# Reading mutations in a minibinder against anhydro-N-acetylmuramic acid kinase

The binder covers a patch of anhydro-N-acetylmuramic acid kinase from Stappiaceae where a helical surface meets strands and loops, and aromatic side chains lie among charged ones. It is a minibinder of 63 residues.

Target sequence: MTEDILTSERLRIVPFEDADFPLLFELHSDPEVNRYLSPGLVPMEAAEVERRLQGYVFEHRRSGLSKWKVLTREGDFIGRAGVTWMTEPDGYELGYSLKRAAWGKGYASEIATALTGWFFERTDNRYLIAFACSEHEKSLKVMRNAGFSHWFDRERHGAPCTFYRIERNEAF

Starting binder sequence: MKSIPEILREMKEVLKEYLKENGIEKWSADNARAFDREELKDLLREHFPGEDVKFFLYRILYQ

A model of the two together, with the target as the first chain:
Amino acid sequence: MTEDILTSERLRIVPFEDADFPLLFELHSDPEVNRYLSPGLVPMEAAEVERRLQGYVFEHRRSGLSKWKVLTREGDFIGRAGVTWMTEPDGYELGYSLKRAAWGKGYASEIATALTGWFFERTDNRYLIAFACSEHEKSLKVMRNAGFSHWFDRERHGAPCTFYRIERNEAF
Amino acid sequence: MKSIPEILREMKEVLKEYLKENGIEKWSADNARAFDREELKDLLREHFPGEDVKFFLYRILYQ
């Protein structure tokens, strides 16, 4: 039985399973959800969704850190979120994508805050990375409100991106 | 079993050396992508038996 990664006020974060392809495919069939992702403003191809799902399942099994399902407390799938390792810059990166119907409800901020807390509680890592296309103002605002500090800007896959970092706070 | 950061670092070093052997001194994902994908997978399988080289190579080339 798959245990919840964490719960927040309104949400549950739960590992992906192989059978979840329809959920992830539905999410990424919406061009607006993909606007600031690698495929751009188009539906994501089924093969790419399958590759992403297989990666999420593998990373979770291998390390306990991945991108995961985001459900409401009622069990409705609303998107994916989590932490995966990136290189250059090196570190774990927090990322999320939510179904369009879930936008404008503060879920992104709730996710960012909850995952950041969970990450520092459950790992020995000193910092967490986030980034988004520089024109994606809503995502940048979410990161700032969650306590991330601007780090640097860099072009990524042909688009300007803003990188943020949050440092671990040591408890007394 | 090696952590994901460790295995990614080690695989990248193997690829970097392979590029040097083929006359490409400067590492970049762009330079590595010029090689046949199956060729790079076979290289990594030889050095990392039992690892999911398809997954890790994709991460190195496209992340």

At the outset, binder helix 4 lies against target R51, G55, F58 and E59, while helix 1 reaches target E59, R62, W85 and E88. Loop residues of the binder also gather around target F58 and R62.

All structures and binding effects here are computed, not measured. Each design is made from, and compared with, the parent sequence, meaning the best design so far. Mutated positions always belong to the binder.

## 1. P5->Y and F56->E

P5, in helix 1, rests against target W85, and F56, in helix 4, meets target F58. With the parent sequence as the baseline, P5->Y and F56->E together lower predicted affinity.

The variant cannot be placed reliably on the target, so its contacts are unknown. Glutamate is probably a poor partner for an aromatic ring, and tyrosine may be too large for position 5, but the two effects are not separated here.

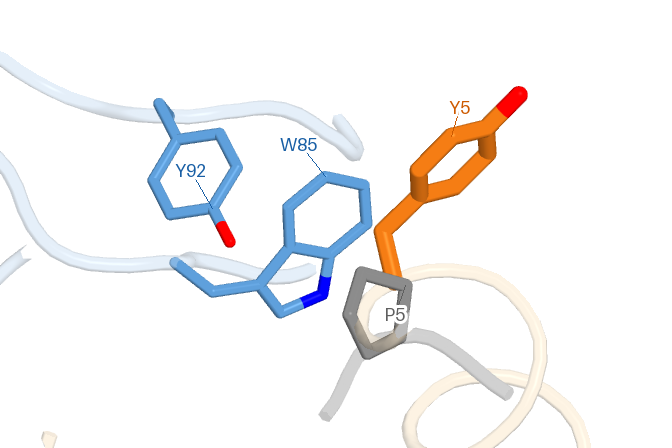
P5->Y beside target W85 and Y92, with the old side chain in gray, the new one in orange and target residues in blue. In every panel, a dashed line is a polar contact in that particular model; the text goes by what most predictions agree on, which may be fewer bonds.

## 2. I4->H and P5->L

In helix 1, I4 lies along target E59 and R62, and P5 touches target W85. The variant with I4->H and P5->L is predicted to bind less strongly than the parent sequence.

No dependable bound arrangement emerges. Isoleucine may suit the hydrocarbon stems of the two charged target residues better than polar histidine does, and leucine may fit less neatly than proline.

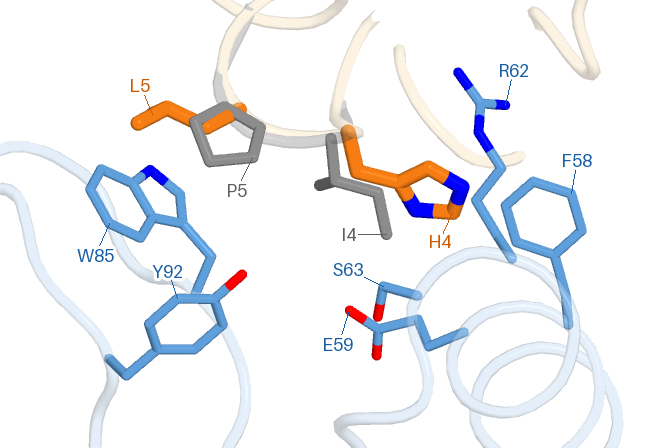
I4->H and P5->L, overlaid on the parent's pose, with target F58, E59, R62, S63, W85 and Y92.

## 3. P5->W and E51->Y

P5->W enlarges the side chain facing target W85, while E51->Y replaces a loop glutamate that forms a salt bridge with target R62. With both mutations, the binder's modelled hold on the target loosens.

The geometry of this complex is uncertain. Crowding at position 5, loss of the negative charge at position 51, or both could be responsible.

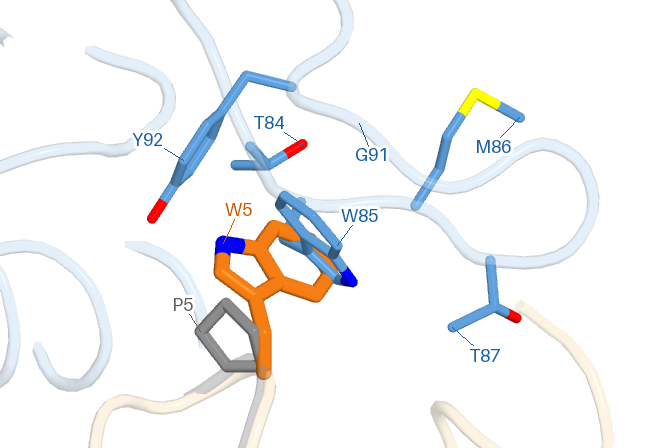
P5->W, overlaid on the parent's pose, among target T84, W85, M86, T87 and Y92.

## 4. P5->Y

Here P5->Y alone replaces the proline lying against target W85. Predicted affinity after this mutation is reduced.

Although the model offers no trustworthy contacts, the comparison shows that tyrosine is unfavorable even without F56->E. A preference for a compact residue near the start of helix 1 would fit the tyrosine, leucine and tryptophan variants alike.

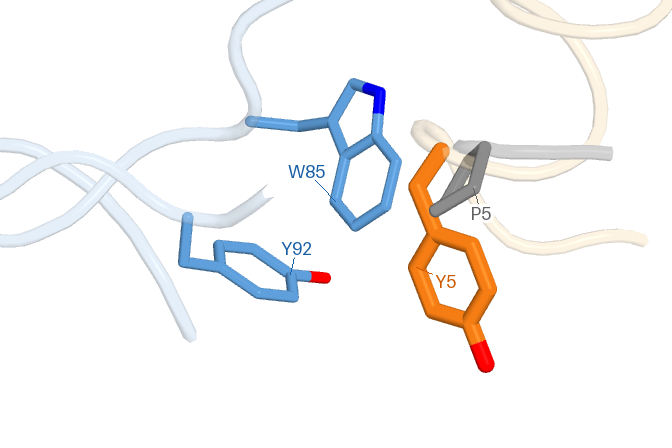
P5->Y with target W85 and Y92.

## 5. E51->Q

E51->Q changes the loop residue paired with target R62 from an acid to an amide. The computed call is weakened binding, and the starting design remains the parent sequence.

How this variant sits on the target is unresolved. Because glutamine keeps roughly the shape of glutamate while dropping its charge, attraction to the arginine is the likely loss. The tyrosine in design 3 lacks that charge too.

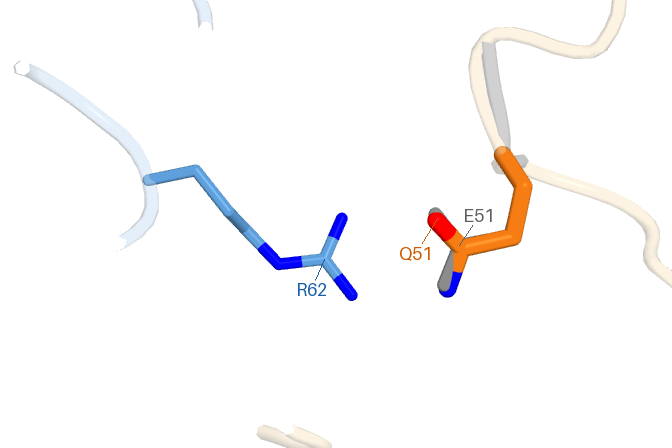
E51->Q, overlaid on the parent's pose, near target R62.

## 6. L8->F

L8, in helix 1, only grazes target W85. Relative to the parent sequence, L8->F raises predicted affinity by a large margin.

The phenylalanine lies against both target W85 and T87, and binder Q63 gains a hydrogen bond to the backbone of T87. The broad ring probably covers surface that leucine reaches poorly, which may also help seat the binder's C-terminus. F8 is carried forward.

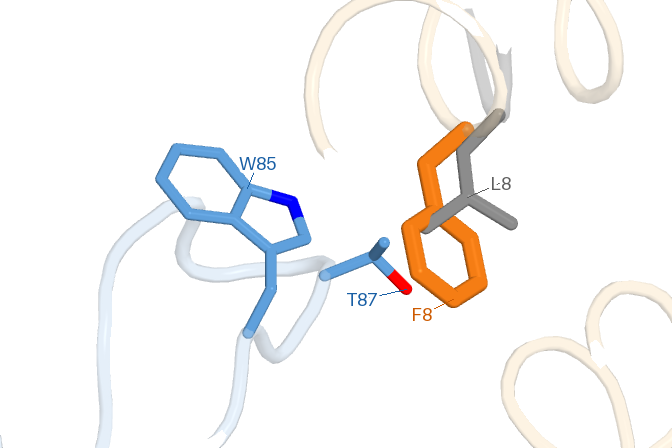
L8->F with target W85 and T87.

## 7. K12->H and Y58->D

K12, in helix 1, leans on target E88 and forms a salt bridge with it. Binder Y58, in helix 4, lies against target R51. The variant with K12->H and Y58->D is expected to bind less strongly than the parent sequence.

H12 merely brushes target T87, while D58 still touches target R51. Binder F8 and Q63 both lose their contacts with T87. The missing salt bridge or the missing ring at position 58 could explain the decline, and placing an acid beside the arginine is not enough to prevent it.

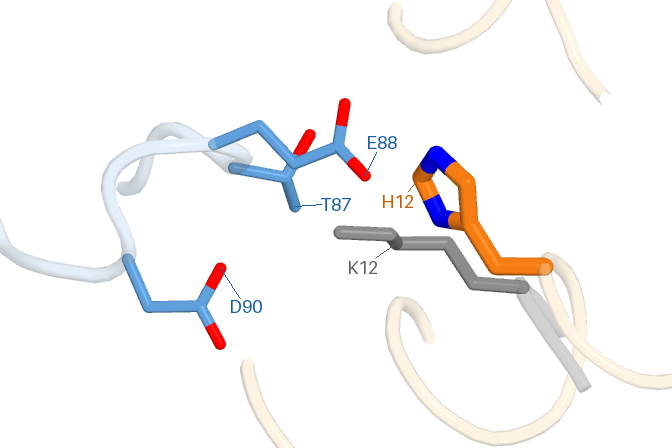
K12->H with target T87, E88 and D90.

## 8. K12->N and Y62->L

K12->N replaces the partner of target E88, and Y62->L alters a helix 4 residue in faint contact with target H157. With these mutations, the binder's predicted grip loosens.

N12 touches target T87 and hydrogen bonds to it, the backbone of L62 bonds to target H157, and binder Y58 now reaches target E48. These additions may fail to repay the lost charge pair, though L62 could have its own cost. New contacts do not guarantee a better design.

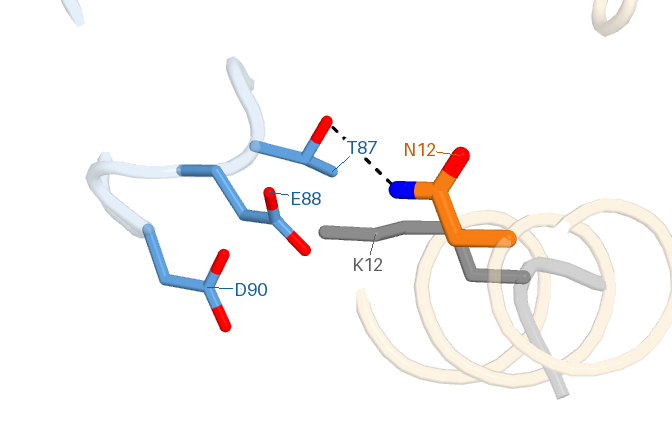
K12->N with target T87, E88 and D90.

## 9. I7->V and K41->E

I7, in helix 1, just reaches target R62, and K41, in helix 3, makes no lasting contact with the target. Computed affinity after I7->V and K41->E is improved.

V7 is similarly marginal against R62, and E41 finds no steady partner, so their contacts do not explain the gain. Changes in helix packing or overall charge are possibilities. Both mutations enter the parent sequence, with neither credited alone.

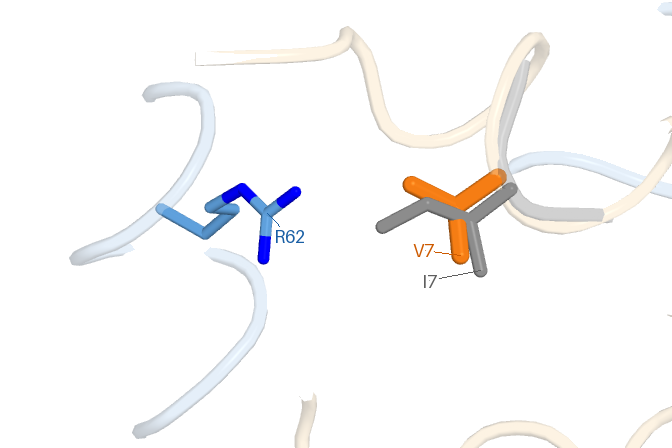
I7->V near target R62.

## 10. F8->L

F8->L restores leucine where the helix 1 phenylalanine covers target W85 and T87. The prediction is weakened binding relative to the parent sequence, so F8 stays.

Leucine touches both residues here, but binder P5 loses contact with target Y92, and binder Y58 loses a hydrogen bond to target R51. The ring may therefore help position the binder beyond its immediate neighbors.

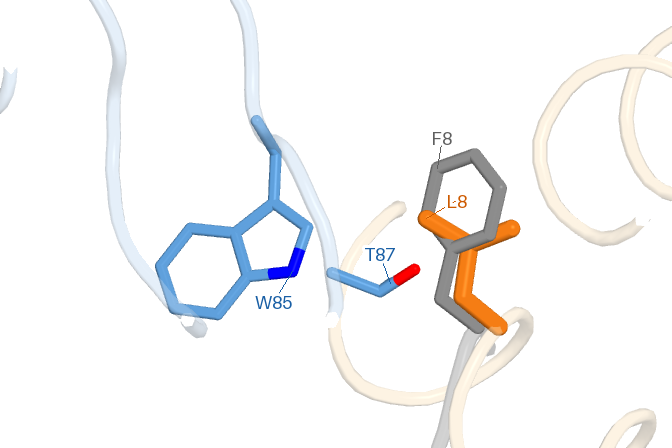
F8->L with target W85 and T87.

## 11. D52->N and Y58->F

Loop residue D52 sits against target F58. Binder Y58, in helix 4, rests on target R51 and hydrogen bonds to target E48 and R51. Against the parent sequence, D52->N and Y58->F together raise modelled affinity.

N52 keeps the contact with target F58, and the binder's new F58 stays against R51 without the hydrogen bonds. A neutral amide may be easier to bury beside an aromatic ring, and the tyrosine's bonds may offer little over bonds to water. The contributions are not separated, and both mutations are carried forward.

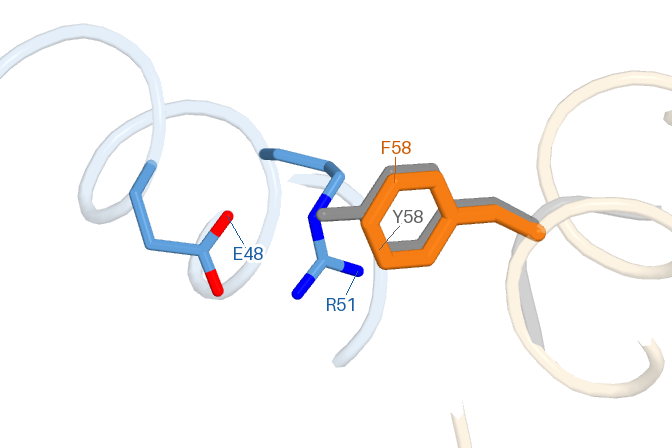
Y58->F with target E48 and R51.

## 12. N52->I and Q63->L

Loop residue N52 touches target F58. The C-terminal Q63 hydrogen bonds to target T87 and, through its backbone, to target R156 and H157. The variant with N52->I and Q63->L is predicted to bind far less strongly than the parent sequence.

L63 retains only the backbone bond to R156. I52 touches target F58 and R62, while binder E51 gives up its salt bridge to R62 and contacts target F58. Binder F8 and F55 also lose contact with target T87 and E59, respectively. Despite new contacts from binder I4 and K12, the pair appears to disturb polar anchors in two places.

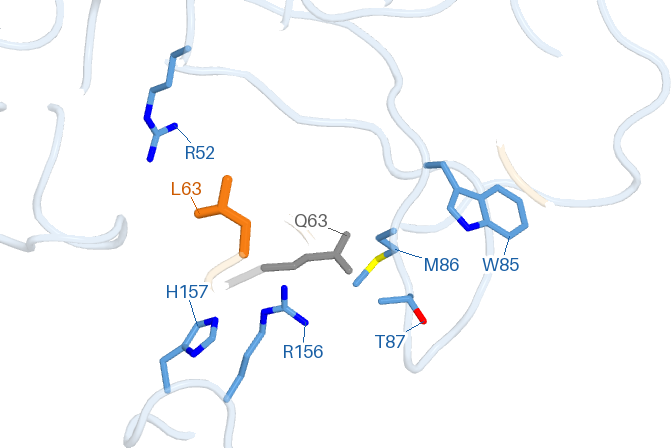
Q63->L among target W85, T87, R156 and H157.

## 13. M1->K and K12->H

The N-terminal M1 lies against target R62, and K12, in helix 1, pairs with target E88. With M1->K and K12->H, the binder's computed hold loosens.

K1 still touches R62 but brings a positive charge close to it. H12 settles against target T87, binder F8 loses contact with that threonine, and binder W27 loses its hydrogen bond to E88. Repulsion may contribute, as may the missing salt bridge common to the variants that replace K12.

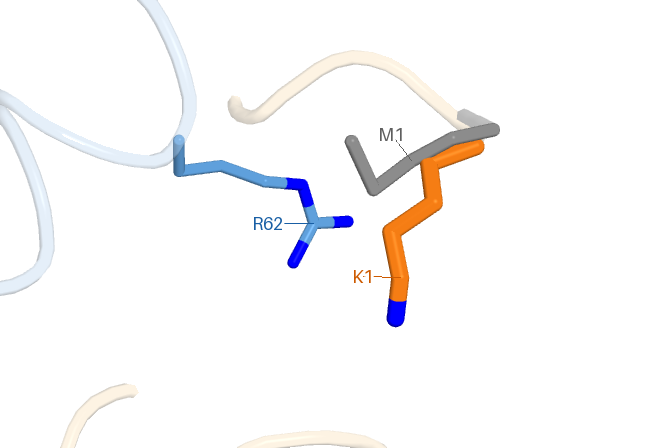
M1->K beside target R62.

## 14. V7->Q and W27->K

V7, in helix 1, skims target R62, and loop residue W27 hydrogen bonds to target E88. Expected affinity after V7->Q and W27->K is greatly reduced.

The prediction settles on no reliable complex, so contacts cannot explain the drop. Lysine could in principle pair with E88, but removing two hydrophobic side chains may unsettle the binder's own packing.

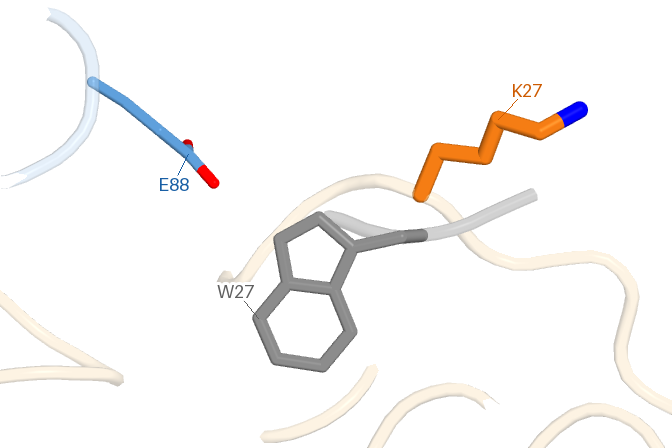
W27->K, overlaid on the parent's pose, near target E88.

## 15. V7->I and F8->L

V7->I and F8->L return two helix 1 positions to their starting residues. In the parent sequence, V7 lightly touches target R62, and F8 covers target W85 and T87. The computed call is sharply weakened binding.

This variant's placement is too uncertain to interpret. Losing the aromatic ring is a plausible cause given designs 6 and 10, while the effect of isoleucine remains unclear.

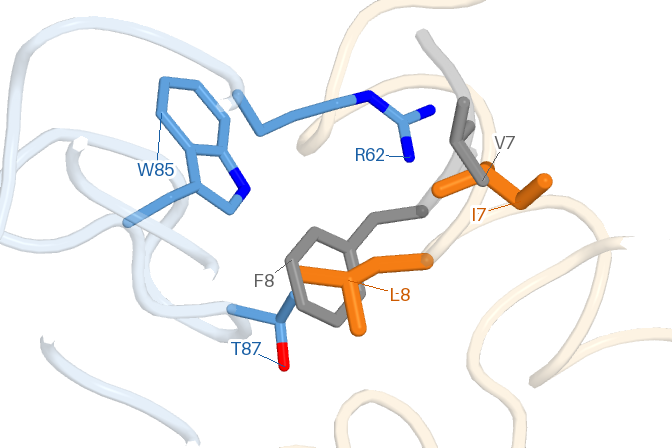
V7->I and F8->L with target R62, W85 and T87.

## 16. F8->L

F8->L alone removes the ring facing target W85 and T87, this time from a parent sequence carrying N52 and F58. From that baseline, the mutation lowers predicted affinity steeply.

L8 reaches only W85, and binder W27 loses its hydrogen bond to target E88. A large drop thus needs no change at position 7. It also exceeds the drop in design 10, suggesting that the ring's value depends on the surrounding sequence.

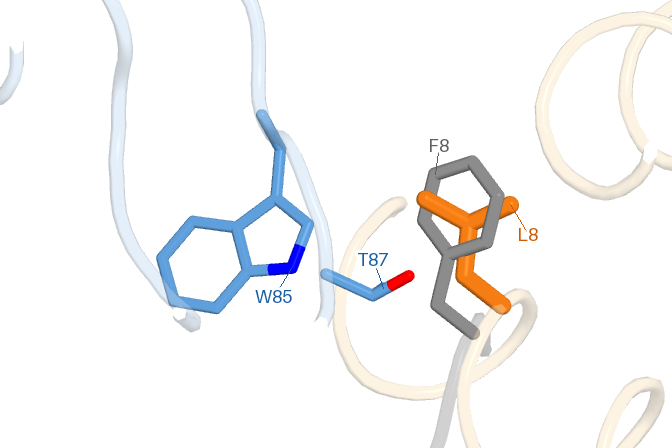
F8->L beside target W85 and T87.

## 17. R33->G and F55->Y

R33, in helix 2, has no consistent target partner, whereas F55, in helix 4, lies across target G55, F58 and E59. In the model, the variant with R33->G and F55->Y seems to bind far less strongly than the parent sequence.

Y55 keeps those contacts and adds a hydrogen bond to E59, and G33 also lacks a partner, so the contacts leave the loss unexplained. Glycine may destabilize helix 2, or the added hydroxyl may be costly to bury.

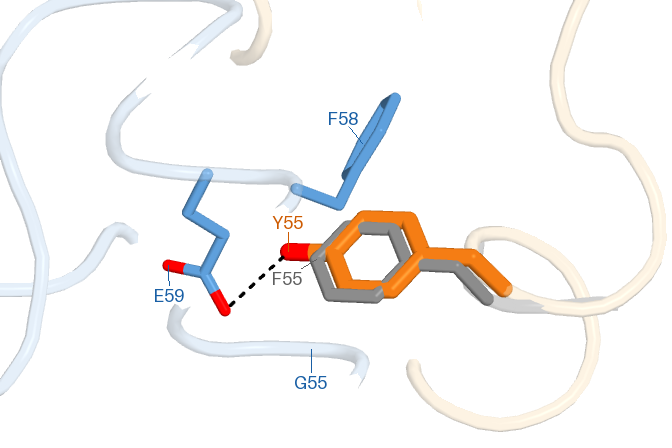
F55->Y with target G55, F58 and E59.

## 18. M1->Q

M1->Q replaces the terminal methionine resting on target R62. With this mutation, the binder's predicted hold is essentially unchanged, and the parent sequence is kept.

Q1 lies against R62 as methionine does. The position appears to accept another long, neutral side chain, which is compatible with charge being a liability for lysine in design 13.

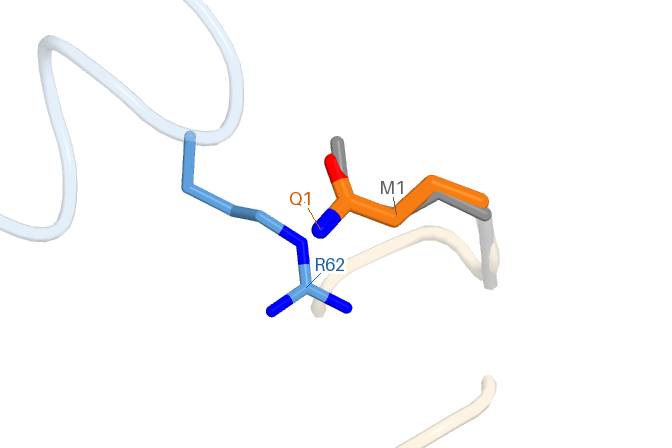
M1->Q beside target R62.

## The best design and what the target favors

Design 11 is the best overall. It carries I7->V, L8->F, K41->E, D52->N and Y58->F, has a confidently modelled interface, and is predicted to bind far better than the start.

Final binder sequence: MKSIPEVFREMKEVLKEYLKENGIEKWSADNARAFDREELEDLLREHFPGENVKFFLFRILYQ

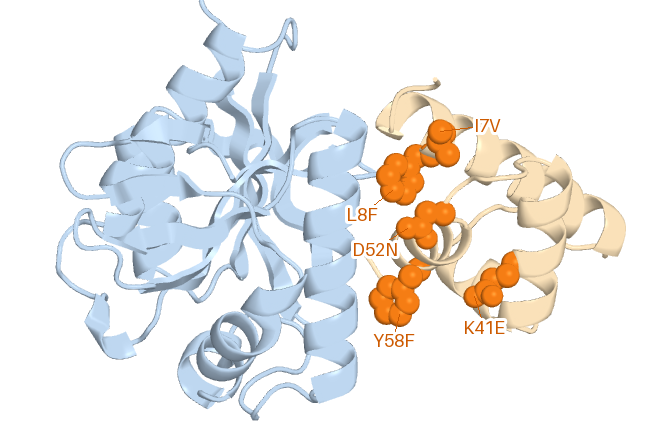
The final complex, with the target in pale blue, the binder in pale orange and side chains that differ from the start as orange spheres.

The predictions most clearly favor phenylalanine at binder position 8, against target W85 and T87. Single mutations also support compact proline at position 5 and negatively charged glutamate at position 51, opposite target R62. Paired mutations suggest, less directly, keeping K12 and W27 for target E88, hydrophobic I4 for target E59 and R62, and polar Q63 for target T87.

Along the target's helical surface, the favored binder presents phenylalanines at positions 55, 56 and 58, neutral N52 beside target F58, and R59 linking target E59 with the backbone of W85. None of these is tested alone, and V7 and E41 likewise earn their place only as a pair. Position 1 tolerates methionine or glutamine.

The predictions argue against bulk at position 5, leucine at position 8 and a neutral residue at position 51. More tentatively, they disfavor losing the charge at position 12, placing a positive charge beside target R62, or putting glycine into helix 2.